The binder covers a largely polar, acid-rich surface of a bacterial glycine cleavage system H protein, formed by the N-terminal stretch, parts of several helices and a loop that carries both charged side chains and leucines. The binder is a nanobody (VHH), and each chain is numbered sequentially rather than by an antibody scheme. Structures and outcomes alike are computed, not measured, with binding predicted from a model's assessment of the interface.

Target sequence: MSENQYYYTTSHECFSLEGQTATVSITEYAVDQLGEITFVQLPEVGRELSKGESFGEIESVKTVSELYAPVSGKVVAINSELDAQPELVNDDSLKLGWMLKIELSQPDEVSQCMDQAAYQEYLDGLS

Starting nanobody: QVQLVESGGGLVQPGRSLRLSCAASGYDVEYARNAWYRQAPGKQRELVASISSYGKLEYADSVKGRFTISRDNGKNTVYLQMNSLKPEDTAVYYCNVARRDYWGQGTQVTVSS

In silico complex, binder last:
Amino acid sequence: MSENQYYYTTSHECFSLEGQTATVSITEYAVDQLGEITFVQLPEVGRELSKGESFGEIESVKTVSELYAPVSGKVVAINSELDAQPELVNDDSLKLGWMLKIELSQPDEVSQCMDQAAYQEYLDGLS
Amino acid sequence: QVQLVESGGGLVQPGRSLRLSCAASGYDVEYARNAWYRQAPGKQRELVASISSYGKLEYADSVKGRFTISRDNGKNTVYLQMNSLKPEDTAVYYCNVARRDYWGQGTQVTVSS
């Protein structure tokens, strides 16, 4: 009964697709590891990204981590609400806390990402 | 739009059990943290139990060993099994998806002899 299919990376970014546009977030697991989010640095709209390239940074009370592109493409939107309200990432990382939208340039890369079952298996192996 | 409907509350004697249900629509419980909160008269709302999208469980100390949170992704429903109920468990129980500031009507649980 899931209305959306999500795809995941080992660095804990995830995305859902609408046509050829990926809406990118980080997973609840990543948020739990980071703790209270204080700042999110996002790229400018129009930036071209390669899969695995750092697109920004996320800062919590504990640490700063880089954010990596899960797929290649052009940034067509960013969530500008995160400038004033980074805690939206804590509140609802996949929905209210979405980070950017990428218009895919390499659609085949989607099949290289994990689905939720594979991601759960990956997480189980980390403990 | 997200809609959460709590049910399963009632009046029960101490030591009995109840199972609360939270039917969700407009949001997939599979991809979010799900939680039960409660609010007793004159008190602040408190977390009772939560389950993350990746299976991490959290319980308030006062309910550990007695309450169990679970979900059925196929029915898009979150449950709270409440065993060995005590008068101190009397409250309105609310479910929550993600950490959003959204509260429905809740379901009343009253534990009284």
């Amino acid at each position: 009964m899931s209305e959306n299919q999500y795809y995941y990376t080992t660095s804990h970014e995830c995305f859902s697709l609408e046509g050829q546009t990926a809406t990118v977030s980080i997973t609840e697991y990543a948020v739990d590891q980071l703790g209270e989010i204080t700042f999110v640095q996002l790229p400018e709209v129009g930036r071209e990204l390669s899969k695995g390239e750092s697109f920004g940074e996320i800062e919590s009370v504990k640490t700063v981590s880089e954010l990596y592109a899960p797929v290649s493409g052009k940034v067509v939107a960013i969530n500008s609400e995160l400038d004033a309200q980074p805690e939206l990432v804590n509140d609802d990382s996949l929905k209210l806390g979405w980070m950017l939208k990428i218009e895919l340039s390499q659609p085949d890369e989607v099949s290289q990402c994990m689905d939720q079952a594979a991601y759960q298996e990956y997480l189980d192996g980390l403990s | 739009q997200v809609q959460l409907v709590e049910s399963g509350g009632g009046l029960v004697q101490p030591g009995r059990s109840l199972r609360l249900s939270c039917a969700a629509s407009g949001y997939d419980v599979e991809y979010a943290r799900n939680a039960w909160y409660r609010q007793a008269p004159g008190k602040q709302r408190e977390l009772v139990a939560s389950i993350s999208s990746y299976g991490k469980l959290e319980y308030a100390d006062s309910v550990k060993g007695r309450f169990t949170i679970s979900r059925d992704n196929g029915k898009n429903t979150v449950y709270l099994q409440m065993n060995s109920l005590k008068p101190e468990d009397t409250a309105v129980y609310y479910c929550n998806v993600a950490r959003r500031d959204y509260w429905g009507q809740g379901t009343q649980v009253t534990v009284s002899s």

At the start, the binder's CDR1 reaches target Asn4, Tyr6, Glu28, Asp92, Lys95 and Gln116. CDR2 lies against the helical target residues Glu28, Tyr29, Asp32, Gln120 and Leu123, while CDR3 meets target Asp91, Asp92 and Leu96. Each design is made from, and compared with, the best one so far, called the template.

The first design makes the CDR1 substitution Ala32→Gly, where the alanine only grazes target Glu28. The modelled interface deteriorates, and the alanine stays. The variant cannot be placed reliably on the target. Since so little direct contact is at stake, a plausible cause is that glycine makes the loop more flexible.

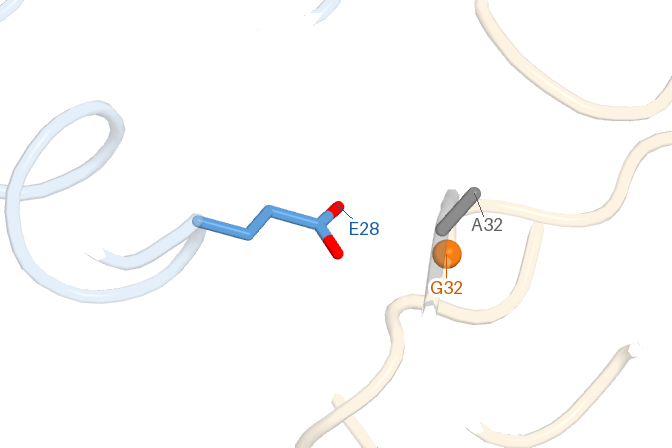
Binder Ala32→Gly beside target Glu28, with the old side chain in gray, the new one in orange and the target in blue. Each close-up shows one of several predicted models, with close polar atoms joined by dashes; the text follows the consensus of the predictions, so the two can differ.

Asp28→Glu lengthens an acidic CDR1 side chain that lightly brushes target Asn4. Predicted binding is about the same, so the template is unchanged. The glutamate rests against Asn4 and hydrogen bonds to it, but the bond may only just repay the cost of displacing water and ordering a longer side chain.

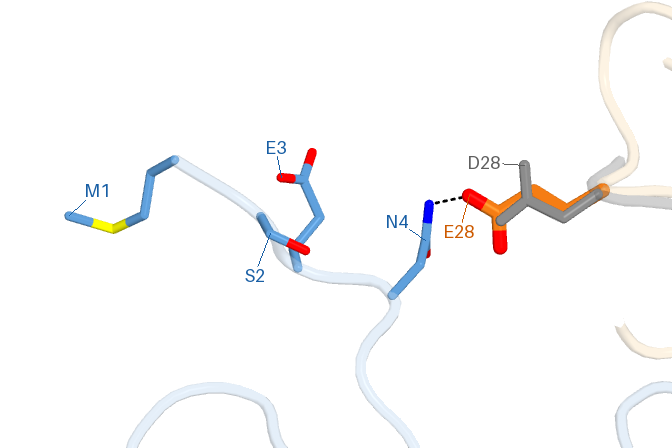
Binder Asp28→Glu with target Met1, Ser2, Glu3 and Asn4.

The next design combines Tyr27→His in CDR1 with Ala98→Leu in CDR3. The tyrosine hydrogen bonds to target Asp92 and leans on target Lys95, and the alanine sits against Asp92. The pair is expected to hurt and is not kept. Histidine loses the hydrogen bond and hardly reaches Lys95, while leucine still contacts Asp92. Either the lost tyrosine contacts or the extra hydrocarbon beside a carboxylate could be responsible.

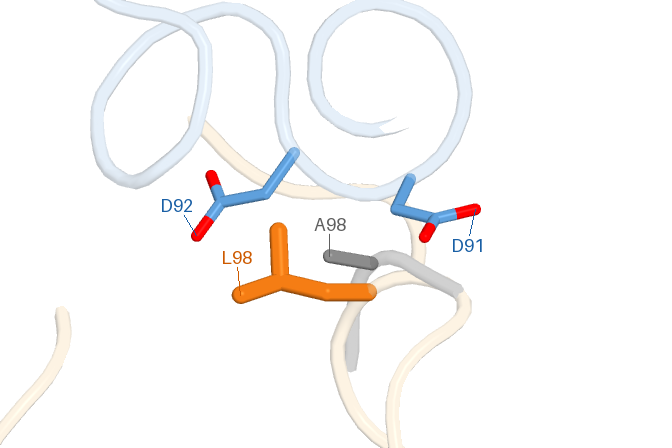
Binder Ala98→Leu with target Asp91 and Asp92.

Tyr31→Ser removes a CDR1 aromatic side chain that lies against target Tyr6 and Gln116 and hydrogen bonds to the backbone of target Asn4. The modelled interface holds steady, and the template keeps its tyrosine. Serine makes only glancing contact with target Tyr6 and Leu94, which suggests that the tyrosine contributes less than its contacts imply.

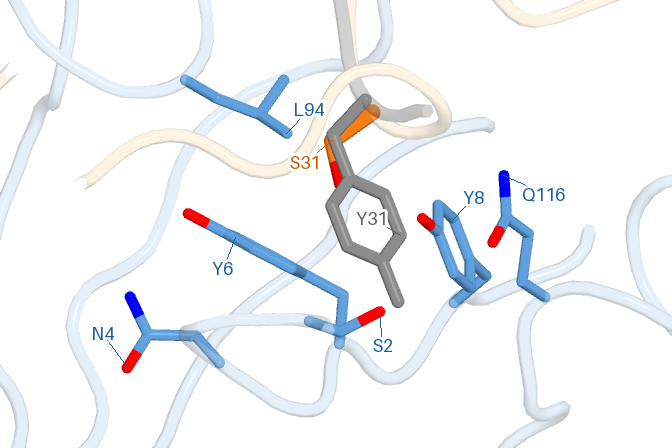
Binder Tyr31→Ser among target Asn4, Tyr6, Leu94 and Gln116.

Another design pairs Tyr31→Ser with Tyr27→Asn, replacing both the tyrosine at target Asn4, Tyr6 and Gln116 and the one at target Asp92 and Lys95. Little difference is predicted, and neither substitution is adopted. The serine sits against Tyr6, and the asparagine just skims Lys95. Both rings appear dispensable in this setting. That points toward binder Leu98 as the problem in the earlier pair, although it is never tested alone.

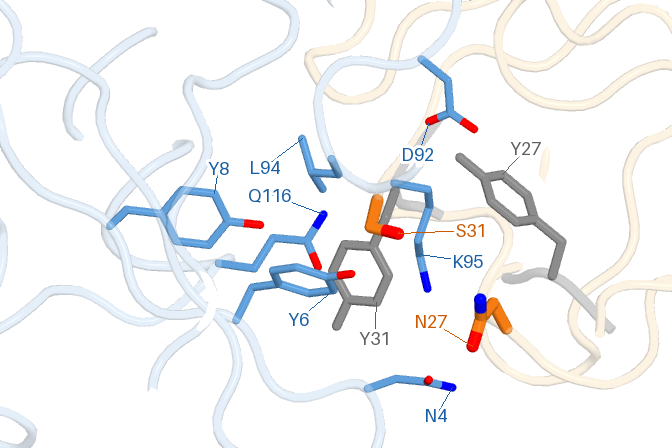
Binder Tyr31→Ser and Tyr27→Asn with target Asn4, Tyr6, Asp92, Lys95 and Gln116.

In CDR2, Tyr54→Ile replaces a residue that nestles among target Glu28, Tyr29, Asp32 and Leu123, hydrogen bonding to Asp32 through its side chain and to target Gln120 through its backbone. The modelled interface deteriorates sharply, so the tyrosine remains. No dependable binding geometry emerges. Isoleucine is hydrophobic, but it probably cannot match the reach and flat face of the ring, and it has no hydroxyl to offer Asp32.

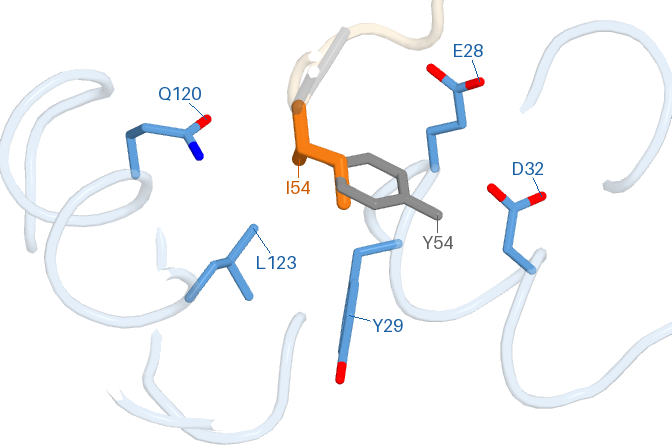
Binder Tyr54→Ile laid onto the template's pose, with target Glu28, Tyr29, Asp32, Gln120 and Leu123.

Tyr31→Arg puts a positive charge in place of the ring that meets target Asn4, Tyr6 and Gln116. This is expected to hurt badly and is discarded. The model finds no convincing placement for the variant. Because serine is tolerated here, losing the ring is an unlikely explanation. More probably, a long charged side chain is a poor fit near target Tyr6 and Leu94, however acidic the wider surface is.

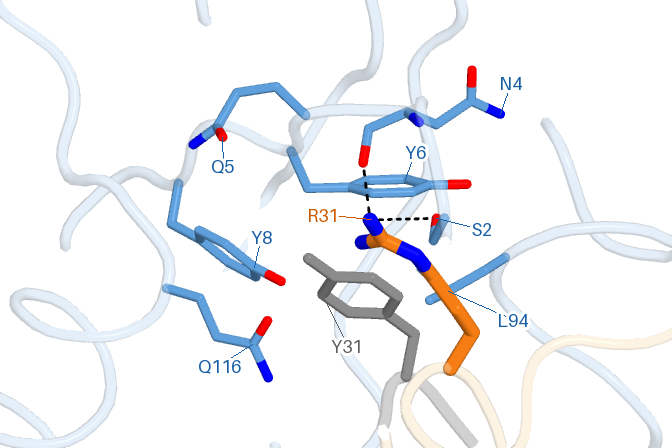
Binder Tyr31→Arg among target Asn4, Tyr6, Tyr8, Leu94 and Gln116.

Ala32→Asn gives an amide to the CDR1 position whose methyl group is in faint contact with target Glu28. The modelled interface improves, and this design becomes the template. The asparagine hydrogen bonds to target Asp92, which CDR3 also touches. An amide can donate a hydrogen bond to a carboxylate, as neither alanine's methyl nor glycine's hydrogen can, and this is the likely source of the gain.

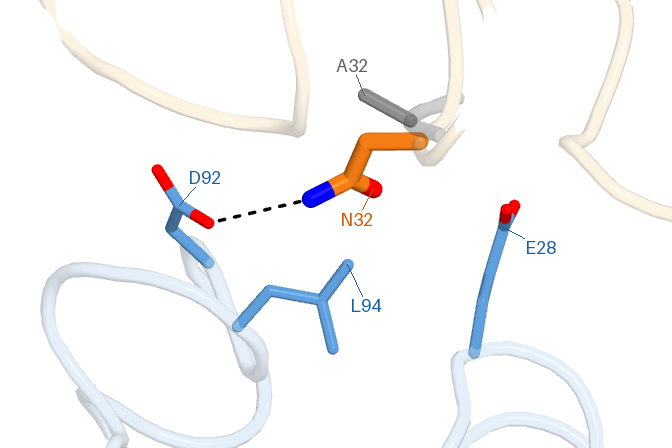
Binder Ala32→Asn with target Glu28, Asp92 and Leu94.

Asp28→Glu is tried again on this template, in which the binder's aspartate rests on target Ser2. The modelled interface is essentially unchanged, and aspartate is retained. This time the glutamate forms a salt bridge with target Lys95. A charge pair between flexible surface side chains often yields little, because water already solvates both well, and that may be the case here.

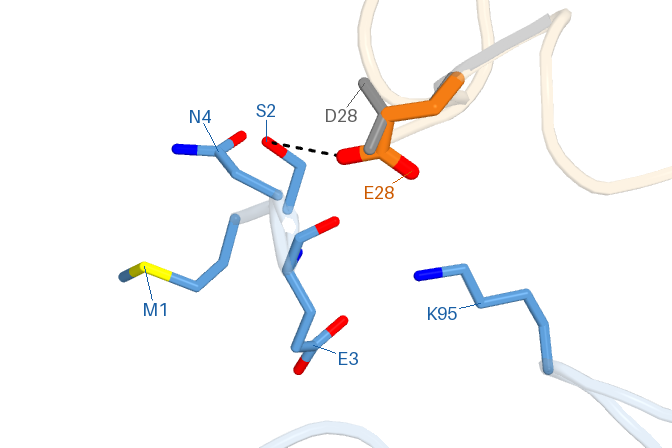
Binder Asp28→Glu with target Ser2, Glu3, Asn4 and Lys95.

Arg33→Tyr alters a CDR1 residue that hydrogen bonds to target Glu28 through its backbone. A large deterioration of the modelled interface follows, and the arginine stays. The variant has no trustworthy pose. The contacts do not explain this, since tyrosine has the same backbone, but arginine may support the shape of the loop or supply useful positive charge near the target's acids.

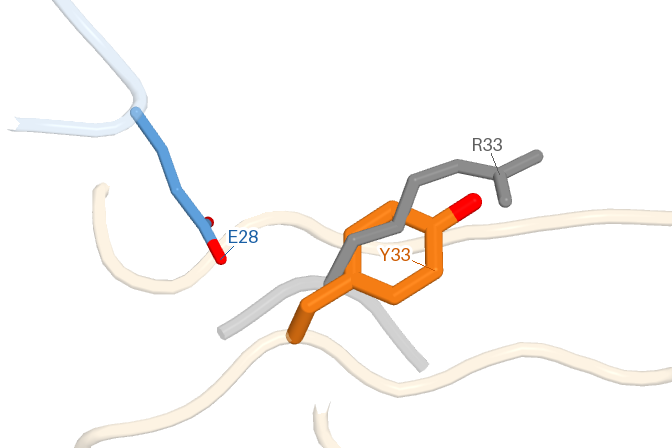
Binder Arg33→Tyr beside target Glu28.

Ser52→Tyr and Tyr54→Glu come together in CDR2. The serine scarcely meets target Glu28, whereas the tyrosine engages target Glu28, Tyr29, Asp32, Gln120 and Leu123. The combination is expected to hurt severely and is dropped. Its position on the target is uncertain. Glutamate removes the ring and would bring negative charge close to Glu28 and Asp32, while a tyrosine at binder position 52 might crowd the site, and these effects cannot be separated.

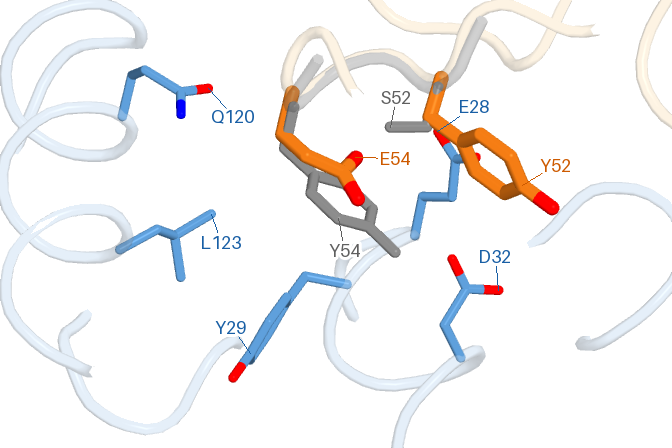
Binder Tyr54→Glu and Ser52→Tyr overlaid on the template's pose, with target Glu28, Tyr29, Asp32, Gln120 and Leu123.

The following design carries Tyr27→Phe and Arg33→Phe. In this template the tyrosine only brushes target Asp92 and Lys95, and the arginine has its backbone bond to target Glu28. The modelled interface deteriorates greatly, leaving the template as it is. No reliable complex is predicted. Losing the arginine is the likelier cause, given the result with tyrosine at that position, but a contribution from binder Phe27 cannot be excluded.

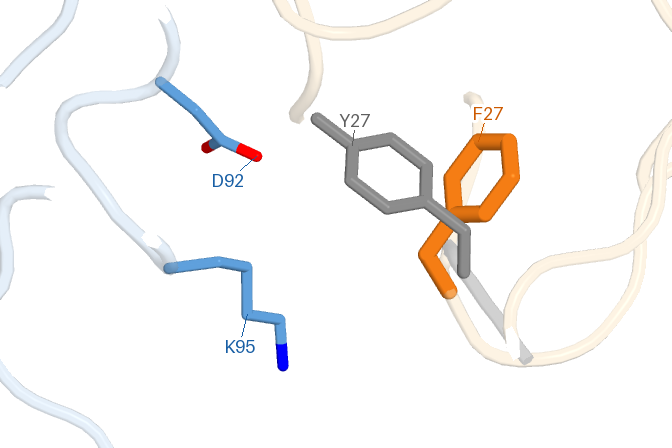
Binder Tyr27→Phe superimposed on the template's pose, with target Asp92 and Lys95.

Tyr31→Ile in CDR1 is paired with Gly55→Asn in CDR2. Here the tyrosine lies against target Tyr6 and Gln116, and the glycine is just within reach of target Gln120. Together the substitutions are expected to help, and both enter the template. Isoleucine settles against target Tyr6 and Leu94, a reasonable home for a branched hydrophobic side chain, and asparagine hydrogen bonds to Gln120.

Other contacts shift as well. The backbone of binder Gly26 bonds to target Lys95, and binder Asp28 gains hydrogen bonds to target Asn4 and Tyr6. Target Asp92 loses its hydrogen bond with binder Asn32 and a salt bridge with binder Arg100. The benefit could come from either substitution or from this wider rearrangement.

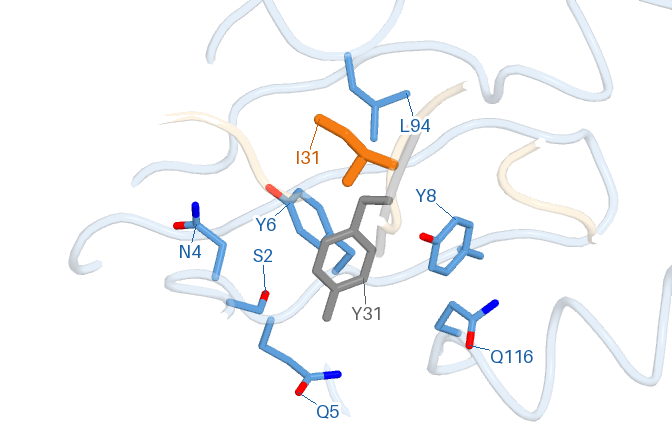
Binder Tyr31→Ile among target Asn4, Tyr6, Leu94 and Gln116.

Ser53→Lys changes a CDR2 residue that hydrogen bonds to target Glu28 with both its backbone and its hydroxyl. The modelled interface deteriorates steeply, and the serine is kept. The model cannot position this variant with confidence. Although lysine complements glutamate in charge, it is probably far too long for a site where the carboxylate already sits against the binder's backbone.

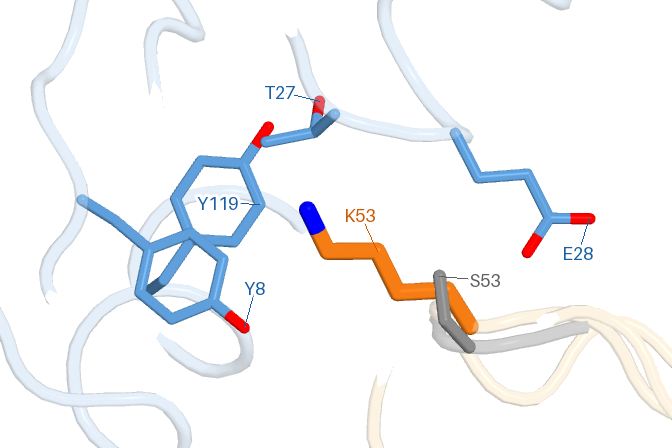
Binder Ser53→Lys laid onto the template's pose, with target Tyr8, Thr27, Glu28 and Tyr119.

Tyr102→Phe takes the hydroxyl from a CDR3 residue in marginal contact with target Asp92 and Leu96. The result is an improved modelled interface and a new template. The phenylalanine itself has no consistent contact with the target, so the effect is presumably indirect, perhaps a change in how the loops sit. Binder Arg100 regains its salt bridge with Asp92, binder Ile31 now touches target Lys95, and binder Asn32 rests against target Glu28. Contacts are lost between binder Gly26 and target Lys95, binder Asn76 and target Met1, and binder Arg100 and target Asp91.

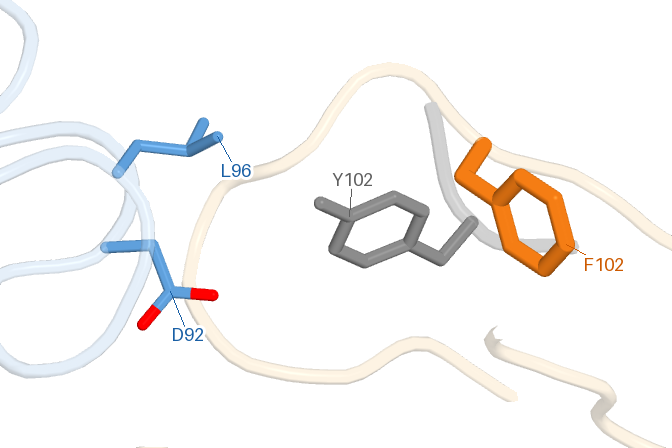
Binder Tyr102→Phe with target Asp92 and Leu96.

Ser53→Thr adds a methyl group to the serine whose backbone and hydroxyl hold target Glu28. It is expected to hurt a great deal and is not carried forward. No well-defined pose is found. Threonine keeps the hydroxyl, so the likely trouble is that its branch crowds the site or turns the hydroxyl away. Taken with the lysine result, this suggests there is very little spare room.

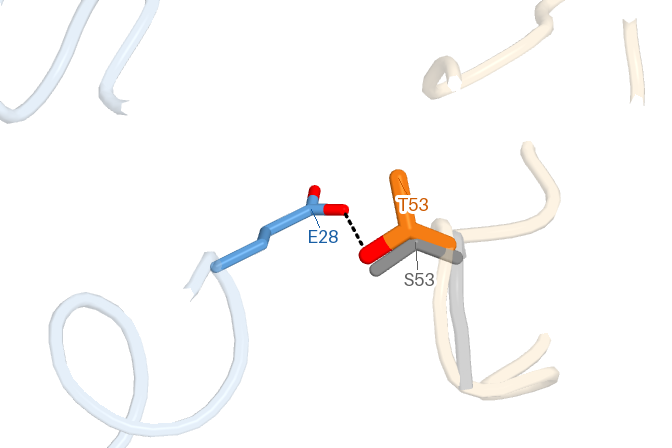
Binder Ser53→Thr beside target Glu28.

Asp28→Tyr in CDR1 is combined with Arg100→Gln in CDR3. The aspartate hydrogen bonds to target Asn4, Tyr6 and the backbone of Glu3, rests on Tyr6, and lies near the like charge of Glu3. The arginine lies along target Asp92 and Leu96 and forms a salt bridge with Asp92. The modelled interface deteriorates heavily, and the template stands.

The new tyrosine merely leans on Asn4, while glutamine stays against Asp92 and Leu96 but trades the salt bridge for a hydrogen bond. Binder Tyr27 loses its hold on target Asp92 and Lys95, and the backbone of binder Glu30 gains a bond to target Gln116. The loss of the aspartate's bonds, of the charge pair, or of both could account for the outcome.

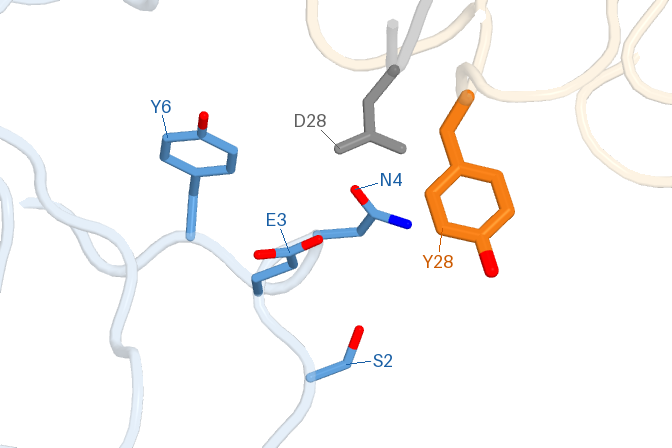
Binder Asp28→Tyr with target Ser2, Glu3, Asn4 and Tyr6.

The best design overall carries Tyr31→Ile, Ala32→Asn, Gly55→Asn and Tyr102→Phe. Its modelled interface is greatly improved over the start and is predicted with confidence.

Final nanobody: QVQLVESGGGLVQPGRSLRLSCAASGYDVEINRNAWYRQAPGKQRELVASISSYNKLEYADSVKGRFTISRDNGKNTVYLQMNSLKPEDTAVYYCNVARRDFWGQGTQVTVSS

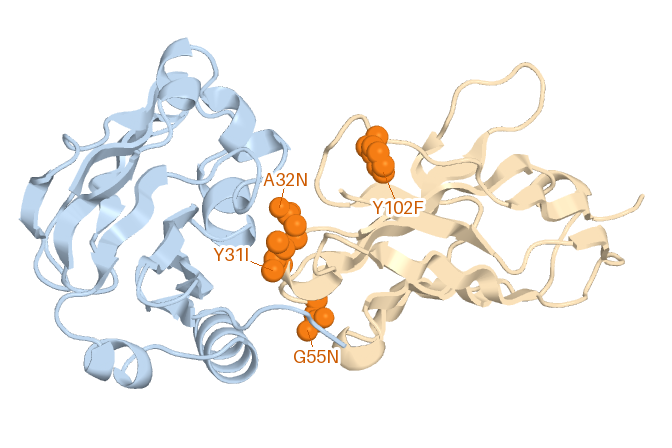
The whole final complex, with the target in pale blue, the binder in pale orange and the side chains that differ from the start as orange spheres.

Against this target, the predictions favor a closely fitted CDR2. That means a small, unbranched serine at binder position 53 to hold target Glu28, and a tyrosine at 54 to lie against target Tyr29 and Leu123 while bonding to Asp32. They also favor keeping binder Arg33, although its visible contact is through the backbone. Around target Asp92, the preferred design has a hydrogen-bonding asparagine at binder position 32, a small alanine at 98 and a positive arginine at 100, with the backbone of binder Arg99 bonded to target Asp91.

A hydrophobic isoleucine at binder position 31, facing target Tyr6 and Leu94, is favored jointly with an asparagine at 55, facing target Gln120, and phenylalanine at 102 seems to help indirectly. Either acid serves at binder position 28 in the earlier templates, and the final aspartate bonds to the target's N-terminal stretch.

The predictions argue against enlarging binder Ser53, replacing Tyr54, or placing an aromatic ring at 33, arginine at 31 or glycine at 32. They also disfavor Tyr27→His with Ala98→Leu, and Asp28→Tyr with Arg100→Gln. Acidic as this surface is, adding positive charge at 31 or 53 is expected to hurt, and the predictions favor side chains whose size and hydrogen bonding fit the local site.